A tyrosine, the only one in its chain, stands at one edge of the site on our target, a DUF4926 domain-containing protein from Entotheonella. The rest of the site consists of strands bearing aliphatic side chains and two glutamates, beside a leucine-rich loop. The binder is a nanobody, numbered sequentially along its chain rather than by an antibody scheme. All structures and binding changes here come from computation, with none measured in the lab.

Target sequence: MMQKKPTCYDVVAVLQDVPDQGVKAGWVGTVVEVLDEDIFLVEFADTQGRTLLLPTLSGKKLLVLDALHAELTPV

Starting nanobody: QVQLVETGGGLVQPGGSLRLSCTASGFIFGLNLMTWYRQAPGKQRELVAVISSDGGVTNYTDSVRGRFTISRDNTKNMVYLQMNSLKPEDTAVYYCNVRRNKSWGQGTQVTVSS

Modelled complex:
Amino acid sequence: MMQKKPTCYDVVAVLQDVPDQGVKAGWVGTVVEVLDEDIFLVEFADTQGRTLLLPTLSGKKLLVLDALHAELTPV
Amino acid sequence: QVQLVETGGGLVQPGGSLRLSCTASGFIFGLNLMTWYRQAPGKQRELVAVISSDGGVTNYTDSVRGRFTISRDNTKNMVYLQMNSLKPEDTAVYYCNVRRNKSWGQGTQVTVSS
């Protein structure tokens, strides 16, 4: 069972803290670019749309939030 | 319709500097992050640098960090790439682009050679 691999413009949740980049588990961001098989540039923005961080993150630390996999809806 | 015009490329010696410019239109420039990419002959296009819509947050691919600086001027709808300490491996066509746009400009050639 494999999680969906992130692609550009996917909305993702952070699964664990990344302290050296100032990122916390539970944060939600948007993939801006795929840099490698498992490395992604992710934008985190505030409620007004201002970018707070643009870290590069491993896909192992990301969960793709996909409307087609809206697990809370089909239950 | 998105239009992107890259300028400022040229031939420079190793260790030299260039400043690239990108003039953008056809979208709300100040609400979008902007990205520089490059493509060397026979290679895939790769990300070089990204800048947030207000210019406050940037990131770079590791090979250019500390040498290249992305900036923008939202009053002129322009994004820039200051390239210092250029190396032969920086030789490429450089492109700017905006999120979700699949149309590329012509790019600007940067050649680093003795």
């Amino acid at each position: 069972m494999m999680q969906k691999k992130p692609t550009c413009y996917d909305v993702v949740a952070v699964l664990q803290d990344v302290p050296d980049q100032g990122v916390k588990a539970g944060w939600v961001g948007t993939v801006v670019e795929v840099l490698d098989e498992d490395i992604f540039l992710v934008e985190f923005a505030d409620t007004q749309g201002r970018t707070l961080l643009l870290p590069t993150l491993s896909g192992k630390k990301l969960l793709v939030l996909d409307a087609l996999h809206a697990e809370l809806t089909p239950v | 319709q998105v239009q992107l015009v890259e300028t400022g490329g040229g031939l420079v010696q190793p260790g030299g500097s260039l400043r690239l410019s990108c003039t953008a239109s056809g979208f709300i420039f100040g609400l979008n992050l902007m990205t520089w990419y490059r493509q060397a002959p026979g290679k895939q296009r790769e990300l070089v640098a990204v800048i947030s819509s207000d210019g406050g947050v940037t990131n770079y691919t590791d090979s250019v960090r500390g040498r290249f600086t992305i900036s923008r001027d939202n009053t002129k709808n322009m994004v820039y790439l200051q390239m210092n300490s250029l190396k032969p491996e920086d030789t490429a066509v450089y492109y700017c682009n905006v999120r979700r746009n699949k149309s590329w400009g012509q790019g600007t050639q940067v050649t680093v050679s003795s």

In the starting model, the binder's CDR3 meets that tyrosine, Y9, through R99 and R100, and R99 also forms a salt bridge with target E43. CDR1 sets L33 against target V32 and L54. In CDR2, V50, S52, V57 and N59 cover the target's L41, T51, L53 and L54. From the framework, Y37 hydrogen-bonds to target E33, and L47 lies against E33, L35 and L41. Each variant is built on the best design so far, the template, and compared with it.

In this model, V57->L appears to leave the binder worse at binding the target. The valine rests on the target's T51, L53 and L54, whereas with leucine the complex has no dependable pose. Both are hydrophobic, so the longer side chain may simply fit this loop less well. The template keeps V57.

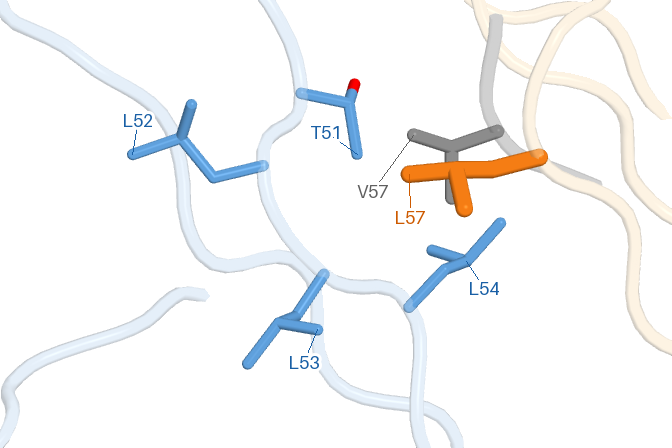
V57->L beside target T51, L52, L53 and L54, with the old side chain gray, the new one orange and target residues blue. In every panel, a dashed line is a polar contact in that particular model; the text goes by what most predictions agree on, which may be fewer bonds.

The computed binding call for N101->S is no change. Neither side chain keeps a steady hold on the target from this CDR3 position, so the swap probably has little to act on. N101 stays.

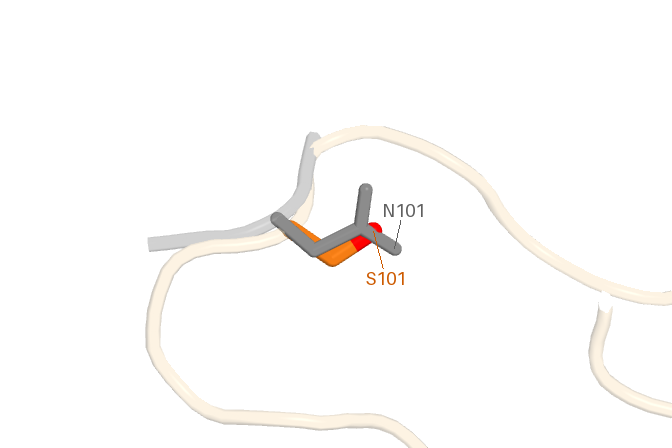
N101->S, with no target residue near enough to draw.

As a result of S53->P, predicted affinity is neither gained nor lost. The serine has no lasting contact, and proline only grazes target T51. CDR2 seems to tolerate the rigid ring without profiting from it, and the mutation is not kept.

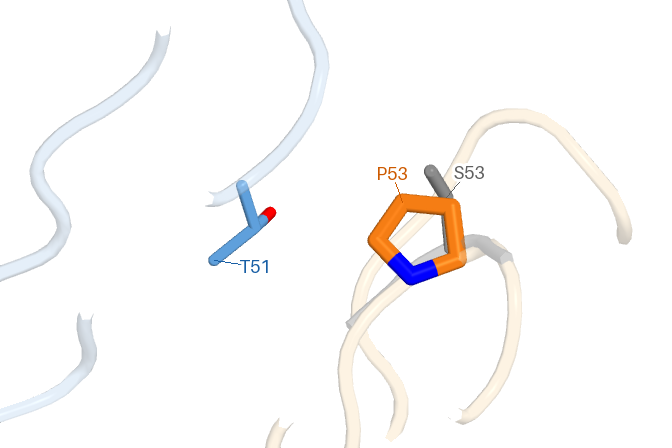
S53->P next to target T51.

The likely effect of S52->F is that binding gets much weaker. The small serine sits against target T51, and with phenylalanine the model cannot settle on a complex. An aromatic ring may need more room than this spot offers. The template retains S52.

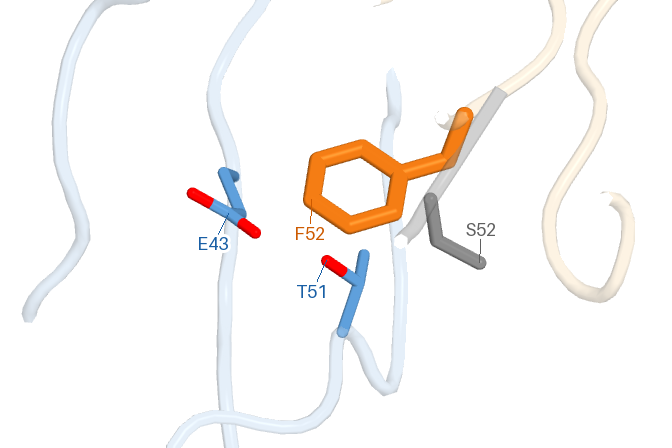
S52->F with target E43 and T51.

When S52->K, R99->N and R100->H are applied together, contact with the target should weaken sharply. No reliable pose emerges. The variant replaces the serine against target T51, the arginine paired with E43 and the arginine lying on Y9. Any of these could be responsible, and all are discarded.

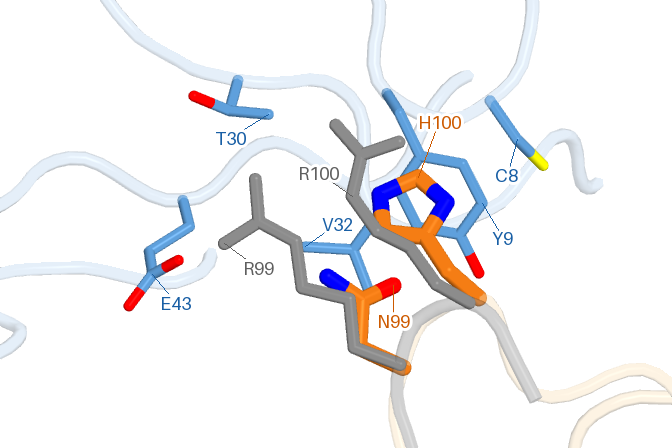
R99->N and R100->H laid onto the template's pose, near target Y9, T30, V32 and E43.

N59->W is likely an improvement in binding. Asparagine touches target L41 and hydrogen-bonds to the backbone of L54. Tryptophan gives up that bond but spreads across L35, L41, L54 and T56, and we can infer that its broad ring buries this leucine patch more fully. Elsewhere, binder R100 gains a hydrogen bond to the Y9 backbone, while V50 leaves L41 and V57 leaves L53. This variant becomes the template.

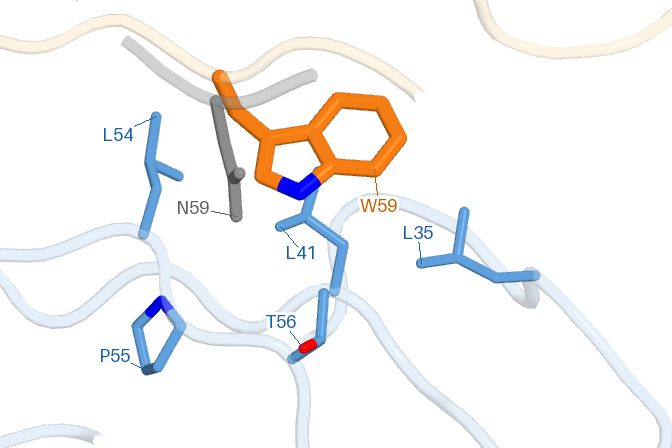
N59->W among target L35, L41, L54 and T56.

With R99->Y, the modelled binder appears no better or worse at binding. Tyrosine loses the salt bridge to target E43 but still touches Y9, reaches T30 and V32, and hydrogen-bonds to the backbone of V31. Meanwhile binder L33 comes off V32, and R100 loses its new hydrogen bond. The gains and losses may cancel, which suggests that the salt bridge is replaceable. The template is unchanged.

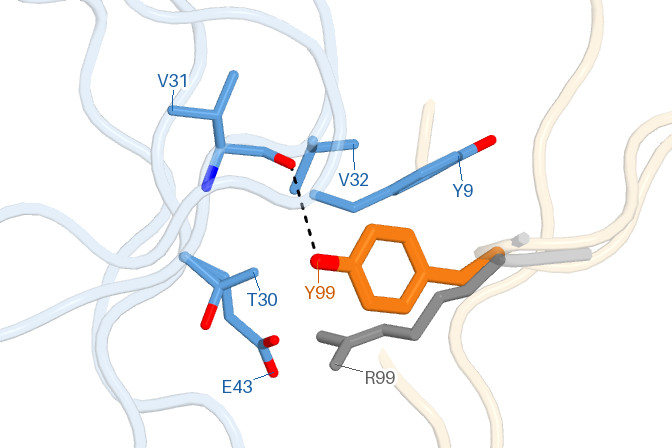
R99->Y with target Y9, T30, V31, V32 and E43.

The predicted binding call for L33->I, D54->L and V57->I together is a large loss. Binder residue 33 trades target V32 for E43, residue 54 goes from brushing R50 to resting on it, and residue 57 keeps L54 but loses T51. Other contacts loosen too: Y37 no longer packs against E33, W59 leaves T56, and R100 drops a hydrogen bond to Y9. The binder may be seated less well overall, though no single mutation can be blamed. None is kept.

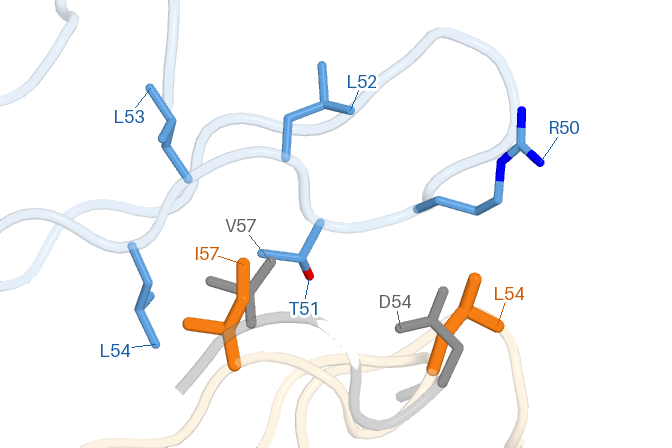
V57->I and D54->L along the target loop from R50 to L54.

As a result of W59->I, much of the predicted affinity is lost. The ring that covers target L35, L41, L54 and T56 is gone, and the binder's placement becomes uncertain. Hydrophobic character alone seems insufficient here, perhaps because a compact, branched side chain cannot span the patch. W59 stays.

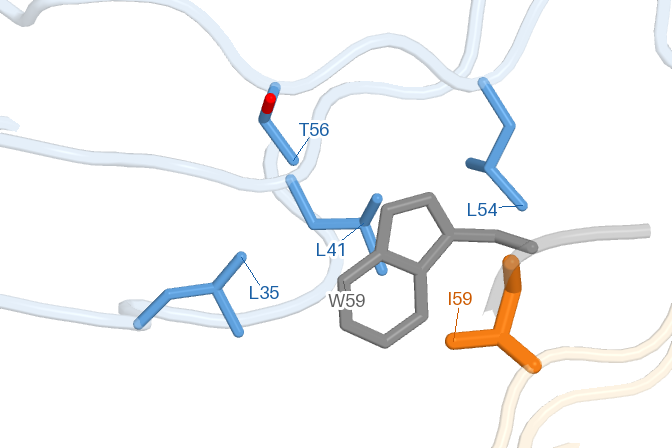
W59->I facing target L35, L41, L54 and T56.

The likely effect of R99->L is that binding gets stronger. Leucine gives up both target Y9 and the salt bridge with E43, and settles on V32 in place of binder L33. V57 regains L53, while R100 loses its added hydrogen bond. An aliphatic side chain may suit the surface around V32 better than arginine or tyrosine, whose polar ends cost more to bury. L99 joins W59 in the template.

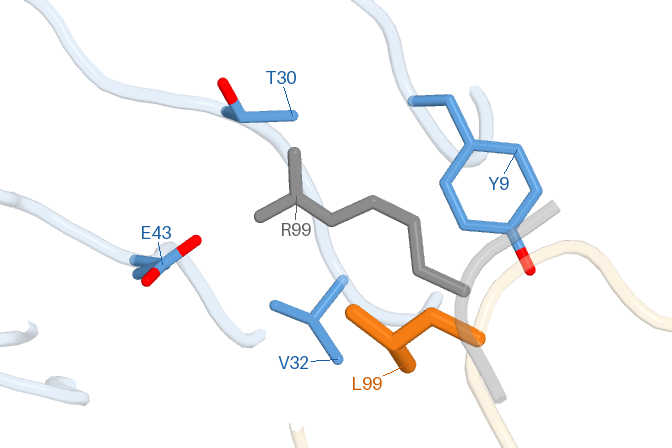
R99->L near target Y9, T30, V32 and E43.

When V57->T is applied, contact with the target should weaken greatly. Valine's hold on target T51, L53 and L54 gives way to an unresolved pose. Threonine has nearly the same shape, so the probable cause is a hydroxyl replacing a methyl against the leucines. Taken with the leucine variant, this suggests that both size and polarity matter here, and V57 remains.

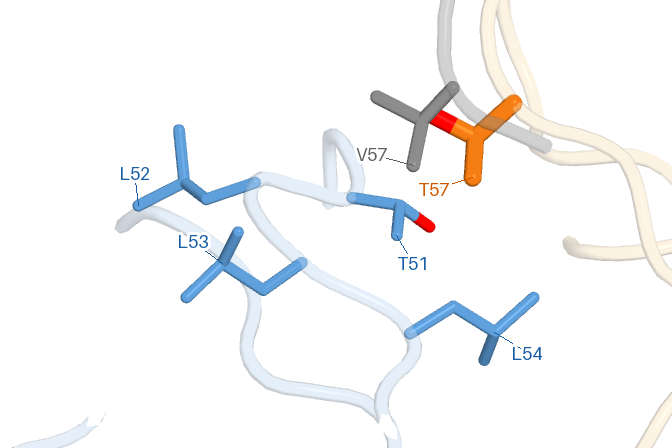
V57->T beside target T51, L52, L53 and L54.

L31->Y is likely a wash for binding. Neither residue engages the target consistently, a reminder that belonging to CDR1 does not put a side chain in the interface. The template keeps L31.

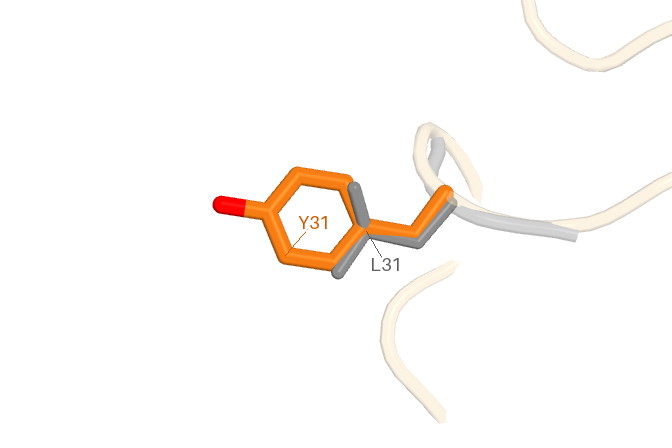
L31->Y, with no target residue within drawing range.

In this model, the combination of L33->T, L99->P and R100->L appears to leave the binder far worse at binding. The original residues touch target E43, V32 and Y9, respectively, and the variant has no trustworthy pose. Proline could distort CDR3, or the lost packing could be decisive, but we cannot separate these causes. All are dropped.

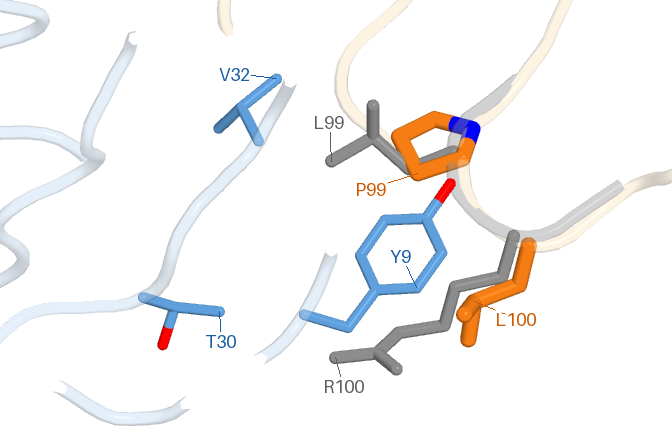
L99->P and R100->L laid onto the template's pose, near target Y9, T30 and V32.

The computed binding call for S52->H is a heavy loss. Serine's contact with target T51 is again replaced by an uncertain complex. Histidine is more polar than phenylalanine yet fares similarly, which points to bulk as the shared difficulty. S52 is retained.

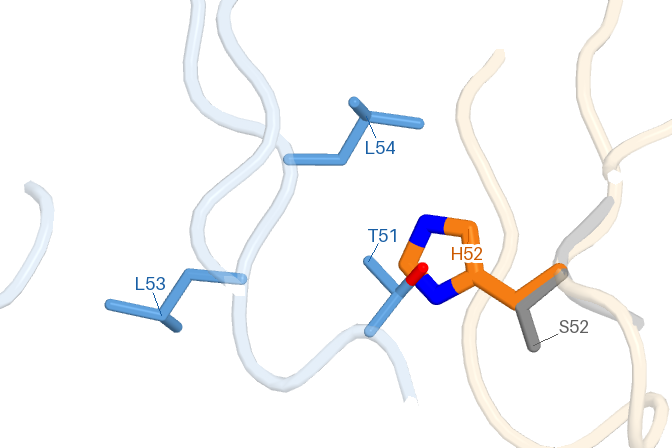
S52->H with target T51, L53 and L54.

As a result of L33->F, W59->I and R100->N, predicted affinity falls steeply. These mutations alter the residues lying on target E43, the leucine patch and Y9, and no convincing pose is found. W59->I is very damaging alone on an earlier template, so we learn little about the other two. The template stands.

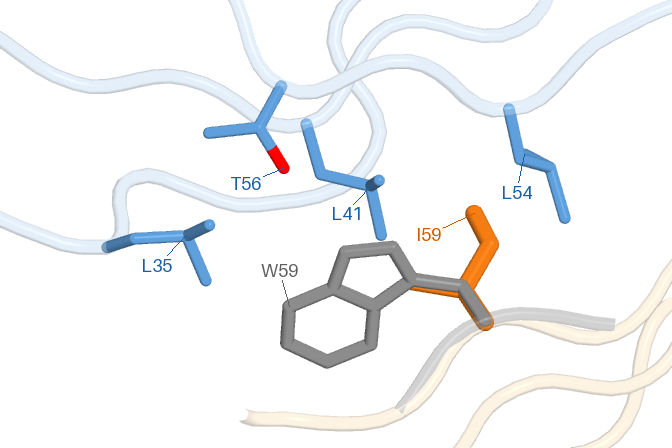
W59->I laid onto the template's pose, facing target L35, L41, L54 and T56.

The likely effect of W59->N, a return to the starting residue, is that binding gets far weaker. Asparagine recovers its hydrogen bond to the backbone of target L54 but gives up the ring's packing on L35, L41 and L54. Binder V50 returns to L41, and L33 leaves E43. The hydrogen bond seems a poor exchange for the buried surface, so W59 is kept.

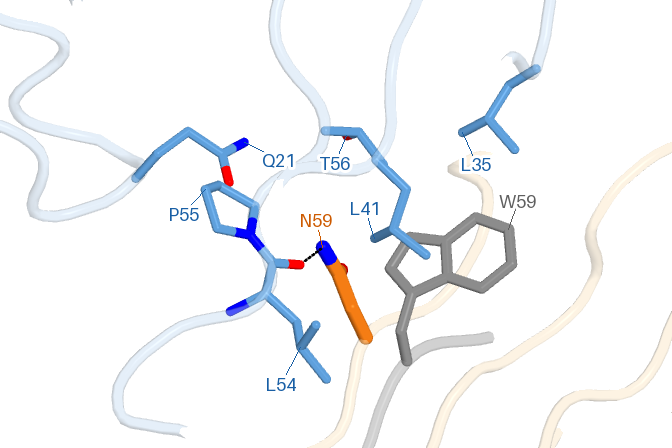
W59->N near target L35, L41, L54 and T56.

When N32->D, S53->G and L99->V are applied together, contact with the target should strengthen. Binder positions 32 and 53 have no steady contact before or after. Residue 99 shifts from target V32 to Y9, and binder L33 regains V32. The shorter valine may let both hydrophobic residues find a partner, but the other mutations could act through loop shape, so the credit belongs to the set. All three enter the template.

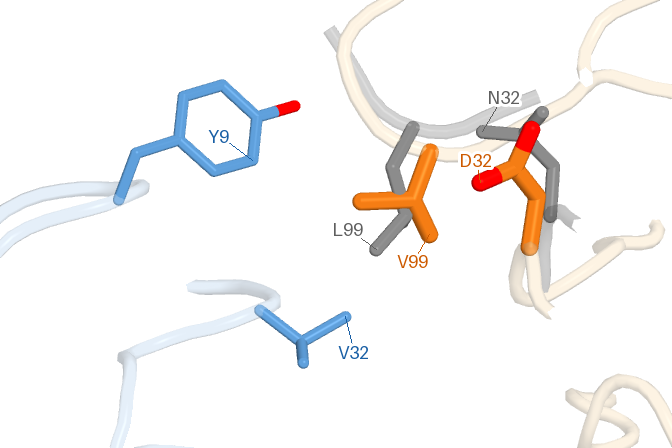
L99->V and N32->D, with target Y9 and V32.

L33->R is likely a major setback for binding. Leucine lies against target V32, E43 and T51. Arginine keeps V32 and forms a salt bridge with E43, but loses T51, and binder V99 comes off Y9. A long, charged side chain may disturb the neighboring packing by more than the ion pair repays. L33 stays.

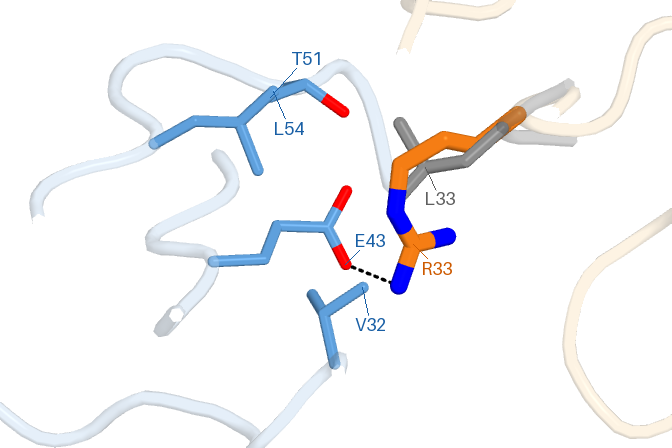
L33->R among target V32, E43, T51 and L54.

The best design overall therefore carries N32->D, S53->G, N59->W and R99->V. It is predicted to bind far better than the starting nanobody, and its interface is modelled with confidence.

Final nanobody: QVQLVETGGGLVQPGGSLRLSCTASGFIFGLDLMTWYRQAPGKQRELVAVISGDGGVTWYTDSVRGRFTISRDNTKNMVYLQMNSLKPEDTAVYYCNVVRNKSWGQGTQVTVSS

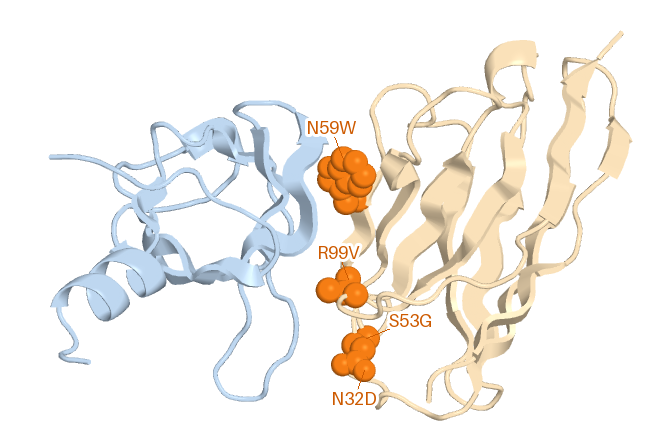
The whole final complex, with the target pale blue, the binder pale orange and side chains that differ from the start as orange spheres.

For this target, the predictions favor closely fitted hydrophobic packing. They call for a broad aromatic, tryptophan, at binder position 59 over the target's L35, L41, L54 and T56. The target loop at T51, L53 and L54 is best met by valine at 57 and a small residue such as serine at 52. Near target Y9, V32 and E43, the preference is for leucine at 33 and a modest aliphatic side chain at 99. Binder R100 holds Y9 through packing and a backbone hydrogen bond, although it is never varied alone. Y37 and L47 on target E33, and V50 on L54, complete the interface but are untested.

The predictions argue against rings at 52, a longer or polar side chain at 57, and isoleucine or asparagine at 59. They also discourage using arginine at 33 or 99 to pair with target E43, since leucine is modelled to bind better at both positions.